# A minibinder against a Burkholderiales acetyltransferase

The target is a predicted acetyltransferase from Burkholderiales.

Target sequence, possibly a single domain of the protein: MLLGAFVDGALAGVGGVARGHTMKQRHKAEIWGIYVVPAQRRGGLARQLTEALLARAARMTGVRHVLLSVGADNGAAHALYASLGFAEYGREPDAMLVGGRLLANILMIRPLAAR

Starting binder: MSEPAPGRARIEPQSAAAAIRFLQEQIEAIRRASDPGDEEAREEIEYLEHLVQLARALERGEPVVVSYNYDPA

The two are predicted to dock like this:
Amino acid sequence: MLLGAFVDGALAGVGGVARGHTMKQRHKAEIWGIYVVPAQRRGGLARQLTEALLARAARMTGVRHVLLSVGADNGAAHALYASLGFAEYGREPDAMLVGGRLLANILMIRPLAAR
Amino acid sequence: MSEPAPGRARIEPQSAAAAIRFLQEQIEAIRRASDPGDEEAREEIEYLEHLVQLARALERGEPVVVSYNYDPA
């Protein structure tokens, strides 16, 4: 599913969450595609979108945790996700080639609270 | 329970079509505002194009496979 962040009635950001689509993967969801327009960055929209996506994942019966990934060069996003309870569980080395530089992809996981 | 801080944002469900339209508008805005050879703009456009493809897969009821992770948060 997709969520949008509206500022003064204008769409300023989007993000998605998808549940694992096979029977063996239905216990997890992945947050993807968070984007905030440059003018609204560092104003808390990425946090608000991520919090809302986590709340939606928590409503998916049987989902036990949420995954996402972030480039190793994106310390701000990494810190944001860490502050929301995501923890690194791995890295894909040399996941991206950017301007002749090889960059890792940091893999993060957040458990959903059981009631 | 404290009231949420006054936020500038409301978070609402979006259709894939609305999300695609928004993302395409951002791609065009970046193209207009950037010079040829702007690597940061190129990377941002590539990420946005990837997000359009994921939104289209969601609209078609296809599996959403996350394979790219540029995140300008």

All structures and binding outcomes described here are computed predictions, not measurements.

## The binder's C-terminal loop

The first step, p.Val66Pro, is predicted to stabilize the complex. Like the valine before it, the binder's proline lies against target Glu30 and Trp32, while binder Glu39 loses a hydrogen bond to the backbone of target Gly99. These contacts do not explain the gain, although proline may help by restricting the motion of the loop. The swap is kept.

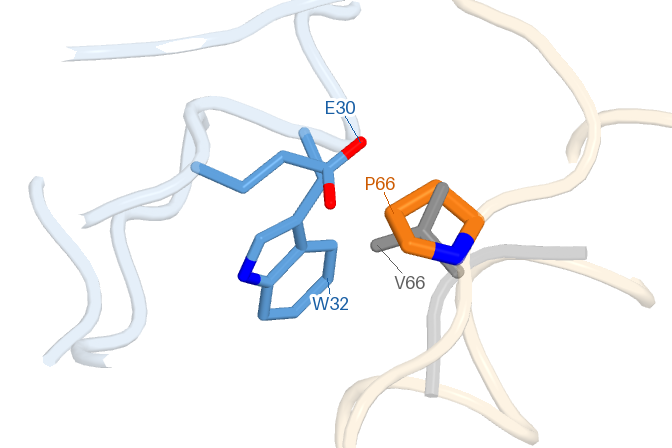
The p.Val66Pro swap, with the old side chain in gray, the new one in orange, and target Glu30 and Trp32 in blue. These views use one predicted model apiece and draw its polar contacts as dashes; the text follows the consensus of the predictions, so the two can differ.

Further along the loop, p.Pro72Tyr improves predicted binding again. Proline touched target Arg41; tyrosine adds contact with target Tyr35 and forms backbone hydrogen bonds with target Ile34 and Val36. Nearby, binder Tyr70 engages target Asp73, though binder Tyr47 lets go of target Ile34 and Tyr35. The benefit plausibly comes from the aromatic ring and the backbone NH, both of which proline lacks. The best design so far now carries both swaps.

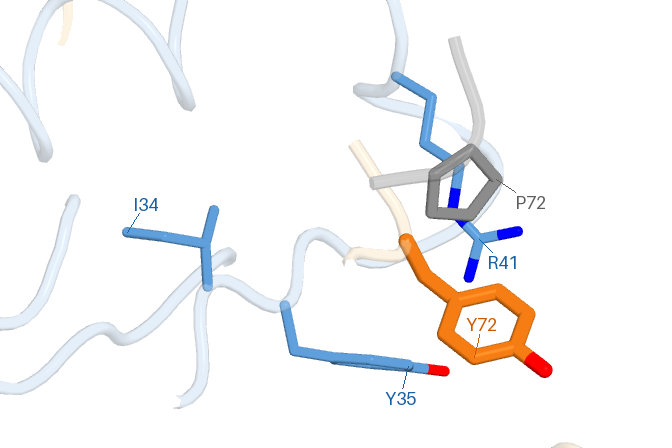
The p.Pro72Tyr swap beside target Ile34, Tyr35 and Arg41.

## The strand, the helices and their flanking loops

Together, p.Ala9Met, p.Glu43Lys and p.Glu44Asn rank worse than the best design so far and are discarded. Binder Met9 touches target Leu45 and Gln48 but lacks alanine's backbone hydrogen bond to the latter. In the binder's second helix, Lys43 forms a salt bridge with target Asp73, yet sits near the like charge of target Arg101. Binder Asn44 has no steady partner, whereas glutamate made a hydrogen bond to target Tyr35 and a salt bridge with target Arg41. That loss is a likely cost, but the step does not isolate it.

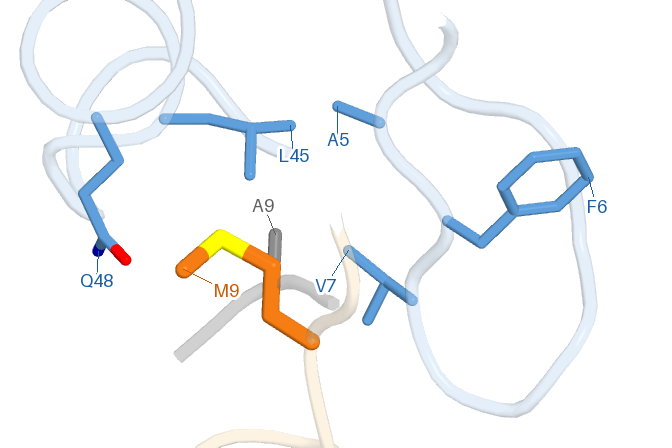
The p.Ala9Met swap among target Ala5, Phe6, Val7, Leu45 and Gln48.

With p.Pro13Leu, in the binder's strand, predicted binding is unchanged. Leucine retains proline's contact with target Leu3 and also reaches target Met1. The extra nonpolar contact brings no evident benefit, and proline stays.

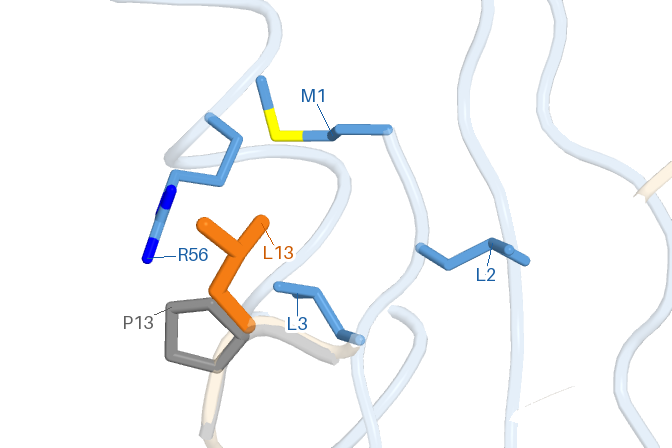
The p.Pro13Leu swap with target Met1, Leu2, Leu3 and Arg56.

The combination of p.Ala16Pro, p.Leu54Glu and p.Asp71Gly ranks about the same and is not kept. Binder Pro16 makes fuller contact with target Leu2, and binder Glu54 still lies against target Trp32. Binder Gly71 preserves a backbone hydrogen bond to target Asn74 but gives up aspartate's contacts with target Ile34 and Tyr81. Meanwhile binder Tyr47 regains target Ile34 and Tyr35, so gains and losses may cancel.

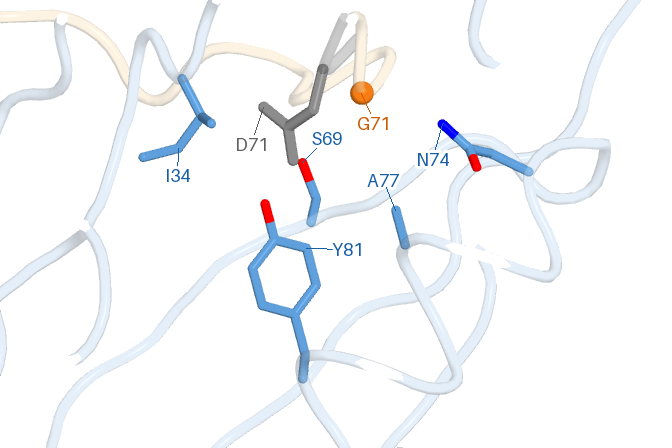
The p.Asp71Gly swap with target Ile34, Ser69, Asn74, Ala77 and Tyr81.

Near the binder's N terminus, p.Pro4Arg leaves predicted binding where it was. Neither residue makes a lasting contact with the target, which fits a position outside the main interface. The best design so far stands.

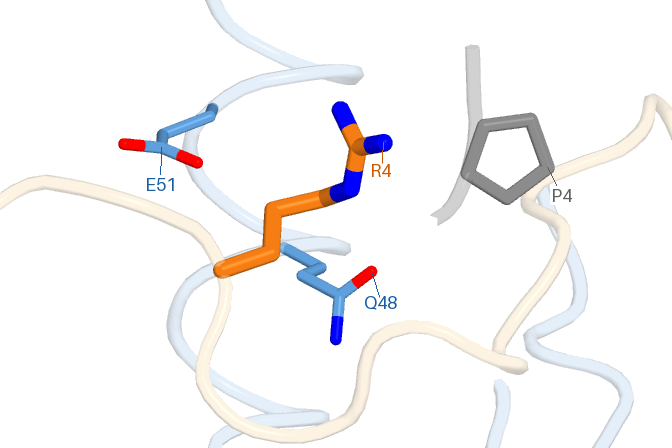
The p.Pro4Arg swap near target Gln48 and Glu51, with the old binder laid onto the new pose.

A step combining p.Ala19Glu, p.Glu43Leu and p.Val65Thr ranks neither higher nor lower. In the binder's first helix, Glu19 reaches target Leu2 and Val14, where alanine only grazed the former. Binder Leu43 loses the hydrogen bond to the backbone of target Gly99 and most of the contact with target Val98, and binder Thr65 loses a faint touch on target His21. None of these swaps is carried forward.

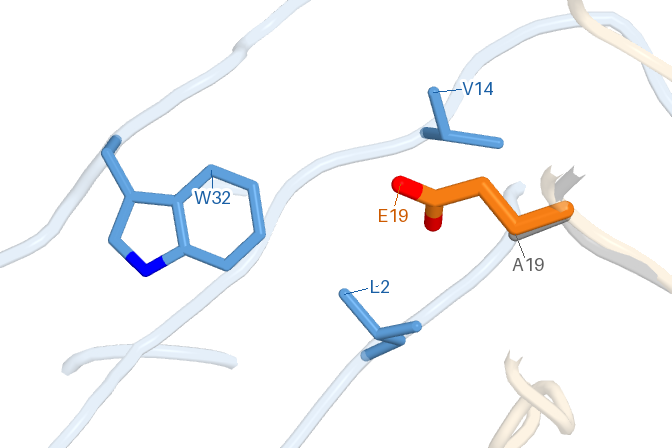
The p.Ala19Glu swap facing target Leu2, Val14 and Trp32.

Back in the strand, p.Glu12Val is expected to bind about equally well and is set aside. Both residues pair through their backbone with target Gly4 and rest against target Phe6. Because strand pairing uses main-chain atoms, it can often accommodate quite different side chains.

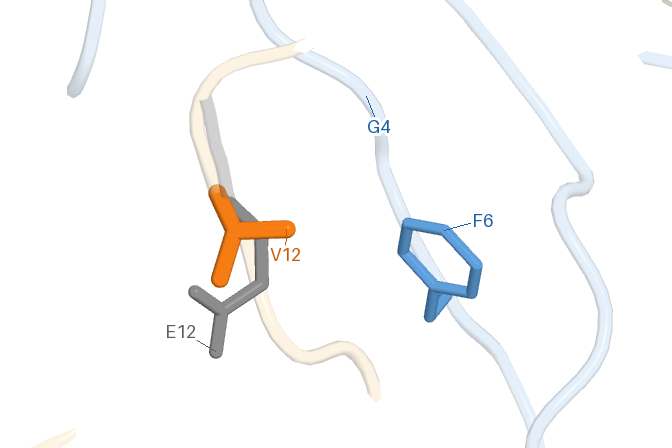
The p.Glu12Val swap alongside target Gly4 and Phe6.

The swaps p.Ala9Gly, p.Leu48Lys and p.Ala73Arg are together predicted to destabilize the complex severely. Binder Gly9 loses contact with target Ala5, and binder Arg73 exchanges a backbone hydrogen bond with target Arg42 for contact with target Arg41, another cation. Binder Lys48 still meets target Tyr35, but the hydrogen bond from binder Glu44 to that tyrosine disappears. Placing a charge where leucine covered an aromatic ring could be costly, as could glycine's flexibility or repulsion between the arginines. The causes cannot be separated, and all three swaps are dropped.

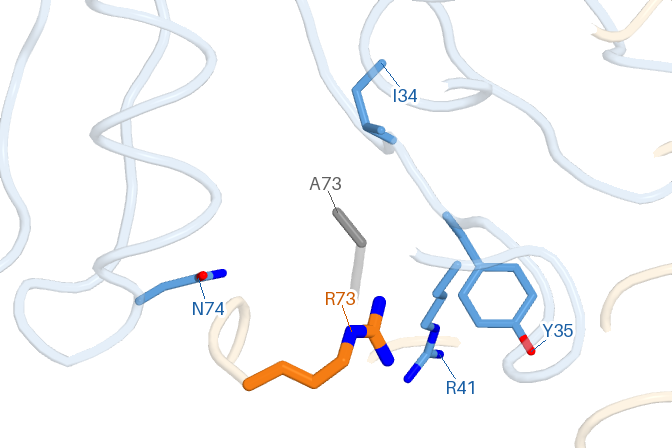
The p.Ala73Arg swap near target Ile34, Tyr35, Arg41 and Asn74, with the old binder laid onto the new pose.

With p.Gln26Tyr, p.Glu39Gln and p.Ala73Tyr, predicted binding is reduced, so these too are left behind. Binder Tyr26 keeps glutamine's contacts with target Tyr35 and Val37 and adds target Pro38, while binder residue 39 remains marginal. Binder Tyr73 keeps the backbone bond to target Arg42 and spreads over target Ala46, Ala76 and Ala77. However, binder Asp71 loses its hold on target Ile34 and Asn74, and binder Tyr72 its bond to target Ile34. A bulky terminal residue may gain its contacts by displacing its neighbors, though it is not tested alone.

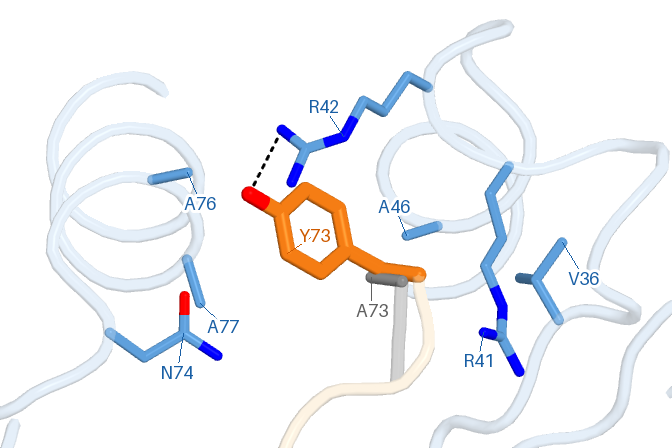
The p.Ala73Tyr swap among target residues including Arg42, Ala46, Ala76 and Ala77.

On its own, p.Ala19Ile ranks level with the best design so far and is not adopted. Isoleucine reaches target Leu2 and Val14, as glutamate did, but binder Gln14 stops nestling against target Leu2 and Leu3, and binder Glu12 against target Phe6. The added bulk seems to redistribute contact without improving the fit.

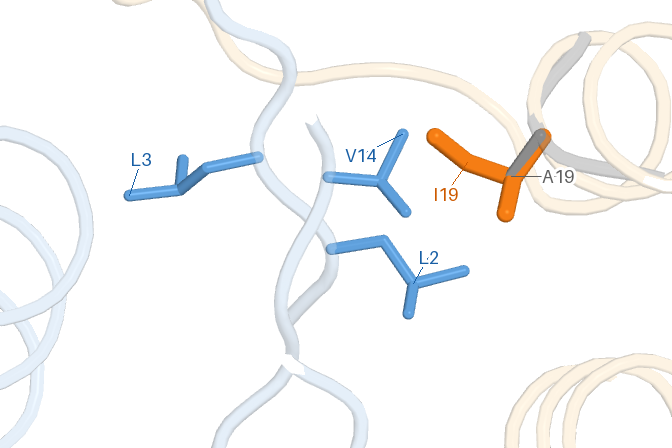
The p.Ala19Ile swap next to target Leu2, Leu3 and Val14.

Predicted binding also holds steady after p.Ala9Pro, p.Arg10Val and p.Gln14Ala. Binder residue 9 trades target Ala5 and Gln48 for Leu45. Binder Val10 and Ala14 shed their predecessors' packing along the target's first strand, yet keep their backbone hydrogen bonds to target Phe6 and Leu2, respectively. The swaps are not retained, but they suggest that the pairing matters more than these side chains.

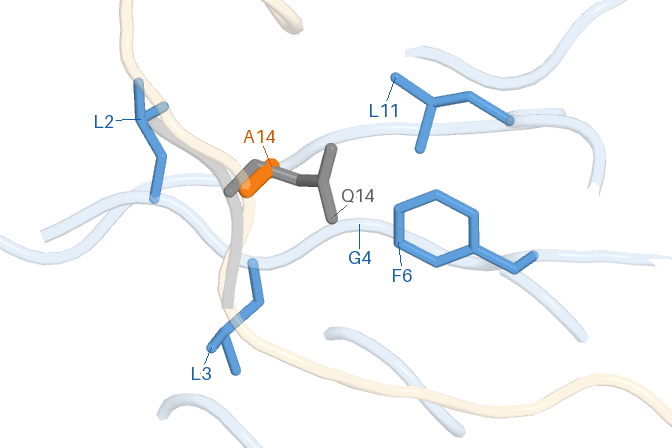
The p.Gln14Ala swap with target Leu2, Leu3, Gly4, Phe6 and Leu11.

## Around target Trp32 and Asp73

The p.Leu54Val variant is expected to be a weaker binder. Valine still touches target Trp32, but contacts vanish between binder Leu58 and target Met1, binder Val64 and target Ala18, and binder Asp71 and target Tyr81. Since glutamate was tolerated here in a combined step, hydrophobicity alone is an unlikely explanation. Valine is shorter than either and branches at its β-carbon, which may suit this helix poorly. Leucine remains.

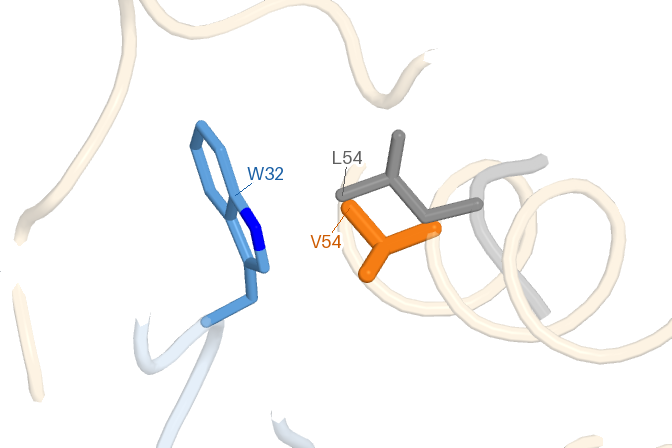
The p.Leu54Val swap against target Trp32.

In the C-terminal loop, p.Tyr70Ala makes no clear difference to predicted binding. The binder's tyrosine hydrogen-bonds to target Asp73 and touches target Met96, whereas alanine merely brushes target Asn74. Binder Asp71 also loses contacts, so the contact pattern does not account for the even result. The swap is not kept.

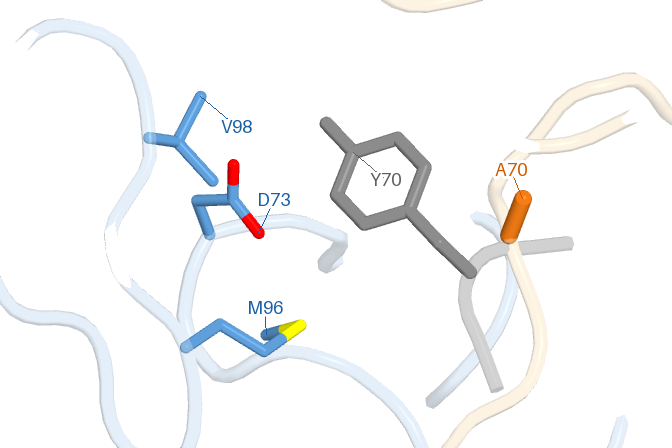
The p.Tyr70Ala swap with target Asp73, Met96 and Val98.

At the same position, p.Tyr70Val likewise ranks about the same and is passed over. Valine gives up the tyrosine's partners for a glancing contact with target Ile34, while contacts elsewhere are both gained and lost. Taken together, the two variants suggest that this ring and its hydrogen bond are dispensable.

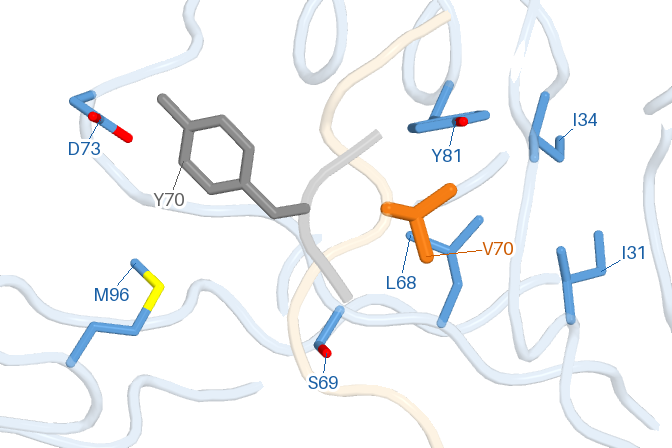
The p.Tyr70Val swap among target residues including Ile34, Asp73, Tyr81 and Met96.

## The edges of the interface

A design bearing p.Pro4Arg, p.Pro13Glu and p.Leu51Val ranks higher and becomes the best design so far. Binder Glu13 replaces proline's contact with target Leu3 by a salt bridge to Arg56, on a target helix. Binder Arg4 only skims target Glu51. Binder Val51 keeps target Gly33 but leaves Trp32, and binder Tyr47 now meets target Gly33 and bonds to the backbone of target Ile34. The salt bridge is an attractive explanation, since p.Pro4Arg alone and leucine at position 13 were both neutral, but repacking around the smaller Val51 could also contribute.

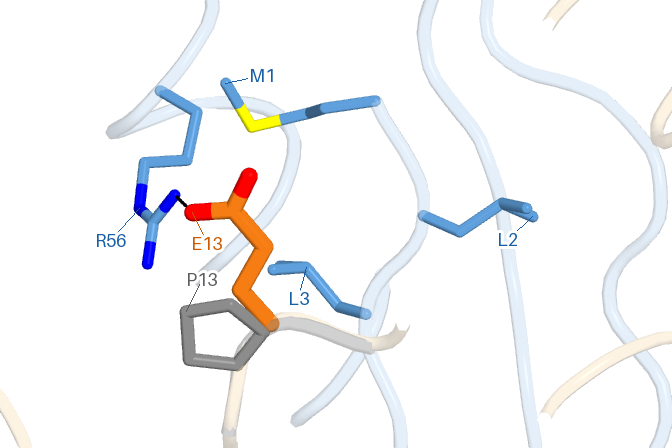
The p.Pro13Glu swap with target Met1, Leu2, Leu3 and Arg56.

On this new background, p.Glu43Ile leaves predicted binding unchanged. Glutamate's hydrogen bond to the backbone of target Gly99 gives way to nonpolar contact with target Val98, and binder Tyr72 recovers its backbone bond to target Ile34. The exchange appears even, and glutamate stays.

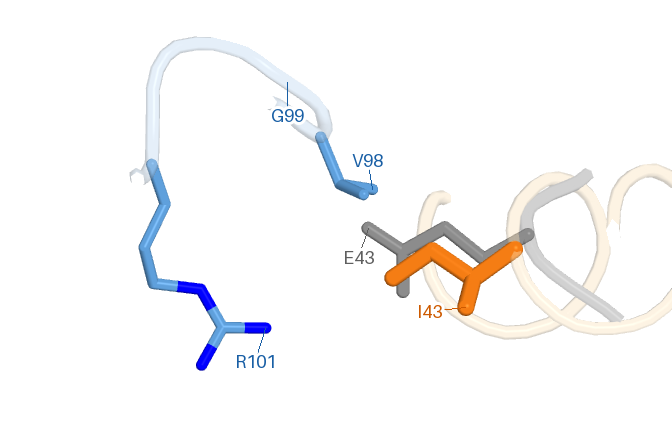
The p.Glu43Ile swap beside target Val98, Gly99 and Arg101.

The swaps p.Ala9Ser, p.Asn69Lys and p.Tyr70Arg are jointly predicted neither to stabilize nor to destabilize the complex, and are not kept. Binder Ser9 gains a hydrogen bond to target Gln48. Binder Lys69 forms a salt bridge with target Glu30 and a backbone bond with target Gly71, in place of asparagine's bond to target Ser69. Binder Arg70 turns tyrosine's hydrogen bond with target Asp73 into a salt bridge. These ion pairs may only just repay the cost of shedding water and ordering long side chains.

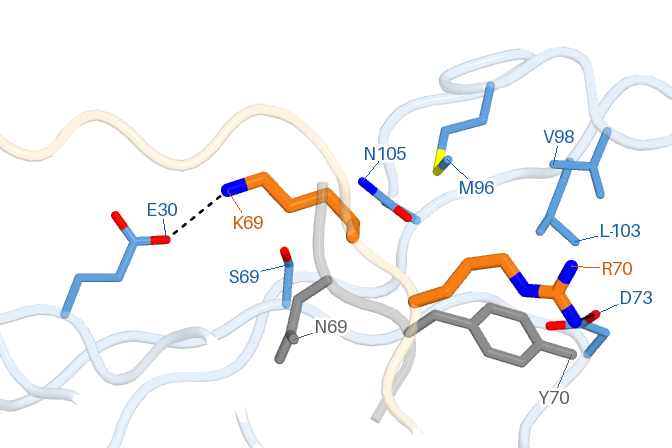
The p.Asn69Lys and p.Tyr70Arg swaps with target residues including Glu30, Ser69, Asp73, Met96 and Asn105.

## The interface as a whole

The best design overall carries p.Pro4Arg, p.Pro13Glu, p.Leu51Val, p.Val66Pro and p.Pro72Tyr. It ranks far better than the starting binder, and its interface is predicted with confidence.

Final binder: MSERAPGRARIEEQSAAAAIRFLQEQIEAIRRASDPGDEEAREEIEYLEHVVQLARALERGEPVVPSYNYDYA

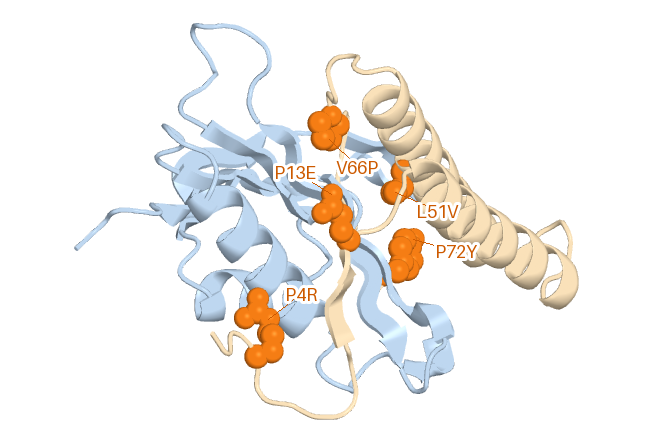
The final complex, with the target in pale blue, the binder in pale orange, and side chains that differ from the start as orange spheres.

The predictions favor a binder whose residues 10, 12 and 14 pair through the backbone with target Phe6, Gly4 and Leu2. Those binder side chains can vary. Between them, binder Ile11 fills a largely nonpolar site formed by target Leu3, Ala5, Gln48, Leu49 and Ala52, while in the first helix binder Phe22 covers target Leu11 to Val14, Tyr35 and Val37. Both positions appear to need hydrophobic side chains, although neither was varied. An acidic residue at binder position 13 complements target Arg56, with a benefit seen only alongside other swaps.

Around target Tyr35 and Arg41, the favored binder has an acid at 44, a nonpolar residue at 48 and tyrosines at 47 and 72. Against target Trp32, it has leucine at 54 and proline at 66. Binder Pro66 and Tyr72 have the clearest support, each having improved predicted binding alone.

The predictions argue against valine at binder position 54. Less certainly, because the swaps came in groups, they disfavor removing the acid at 44, placing lysine at 48, or enlarging Ala73. Binder positions 19, 43 and 70 accept varied side chains, and new contacts there do not by themselves make a better predicted binder.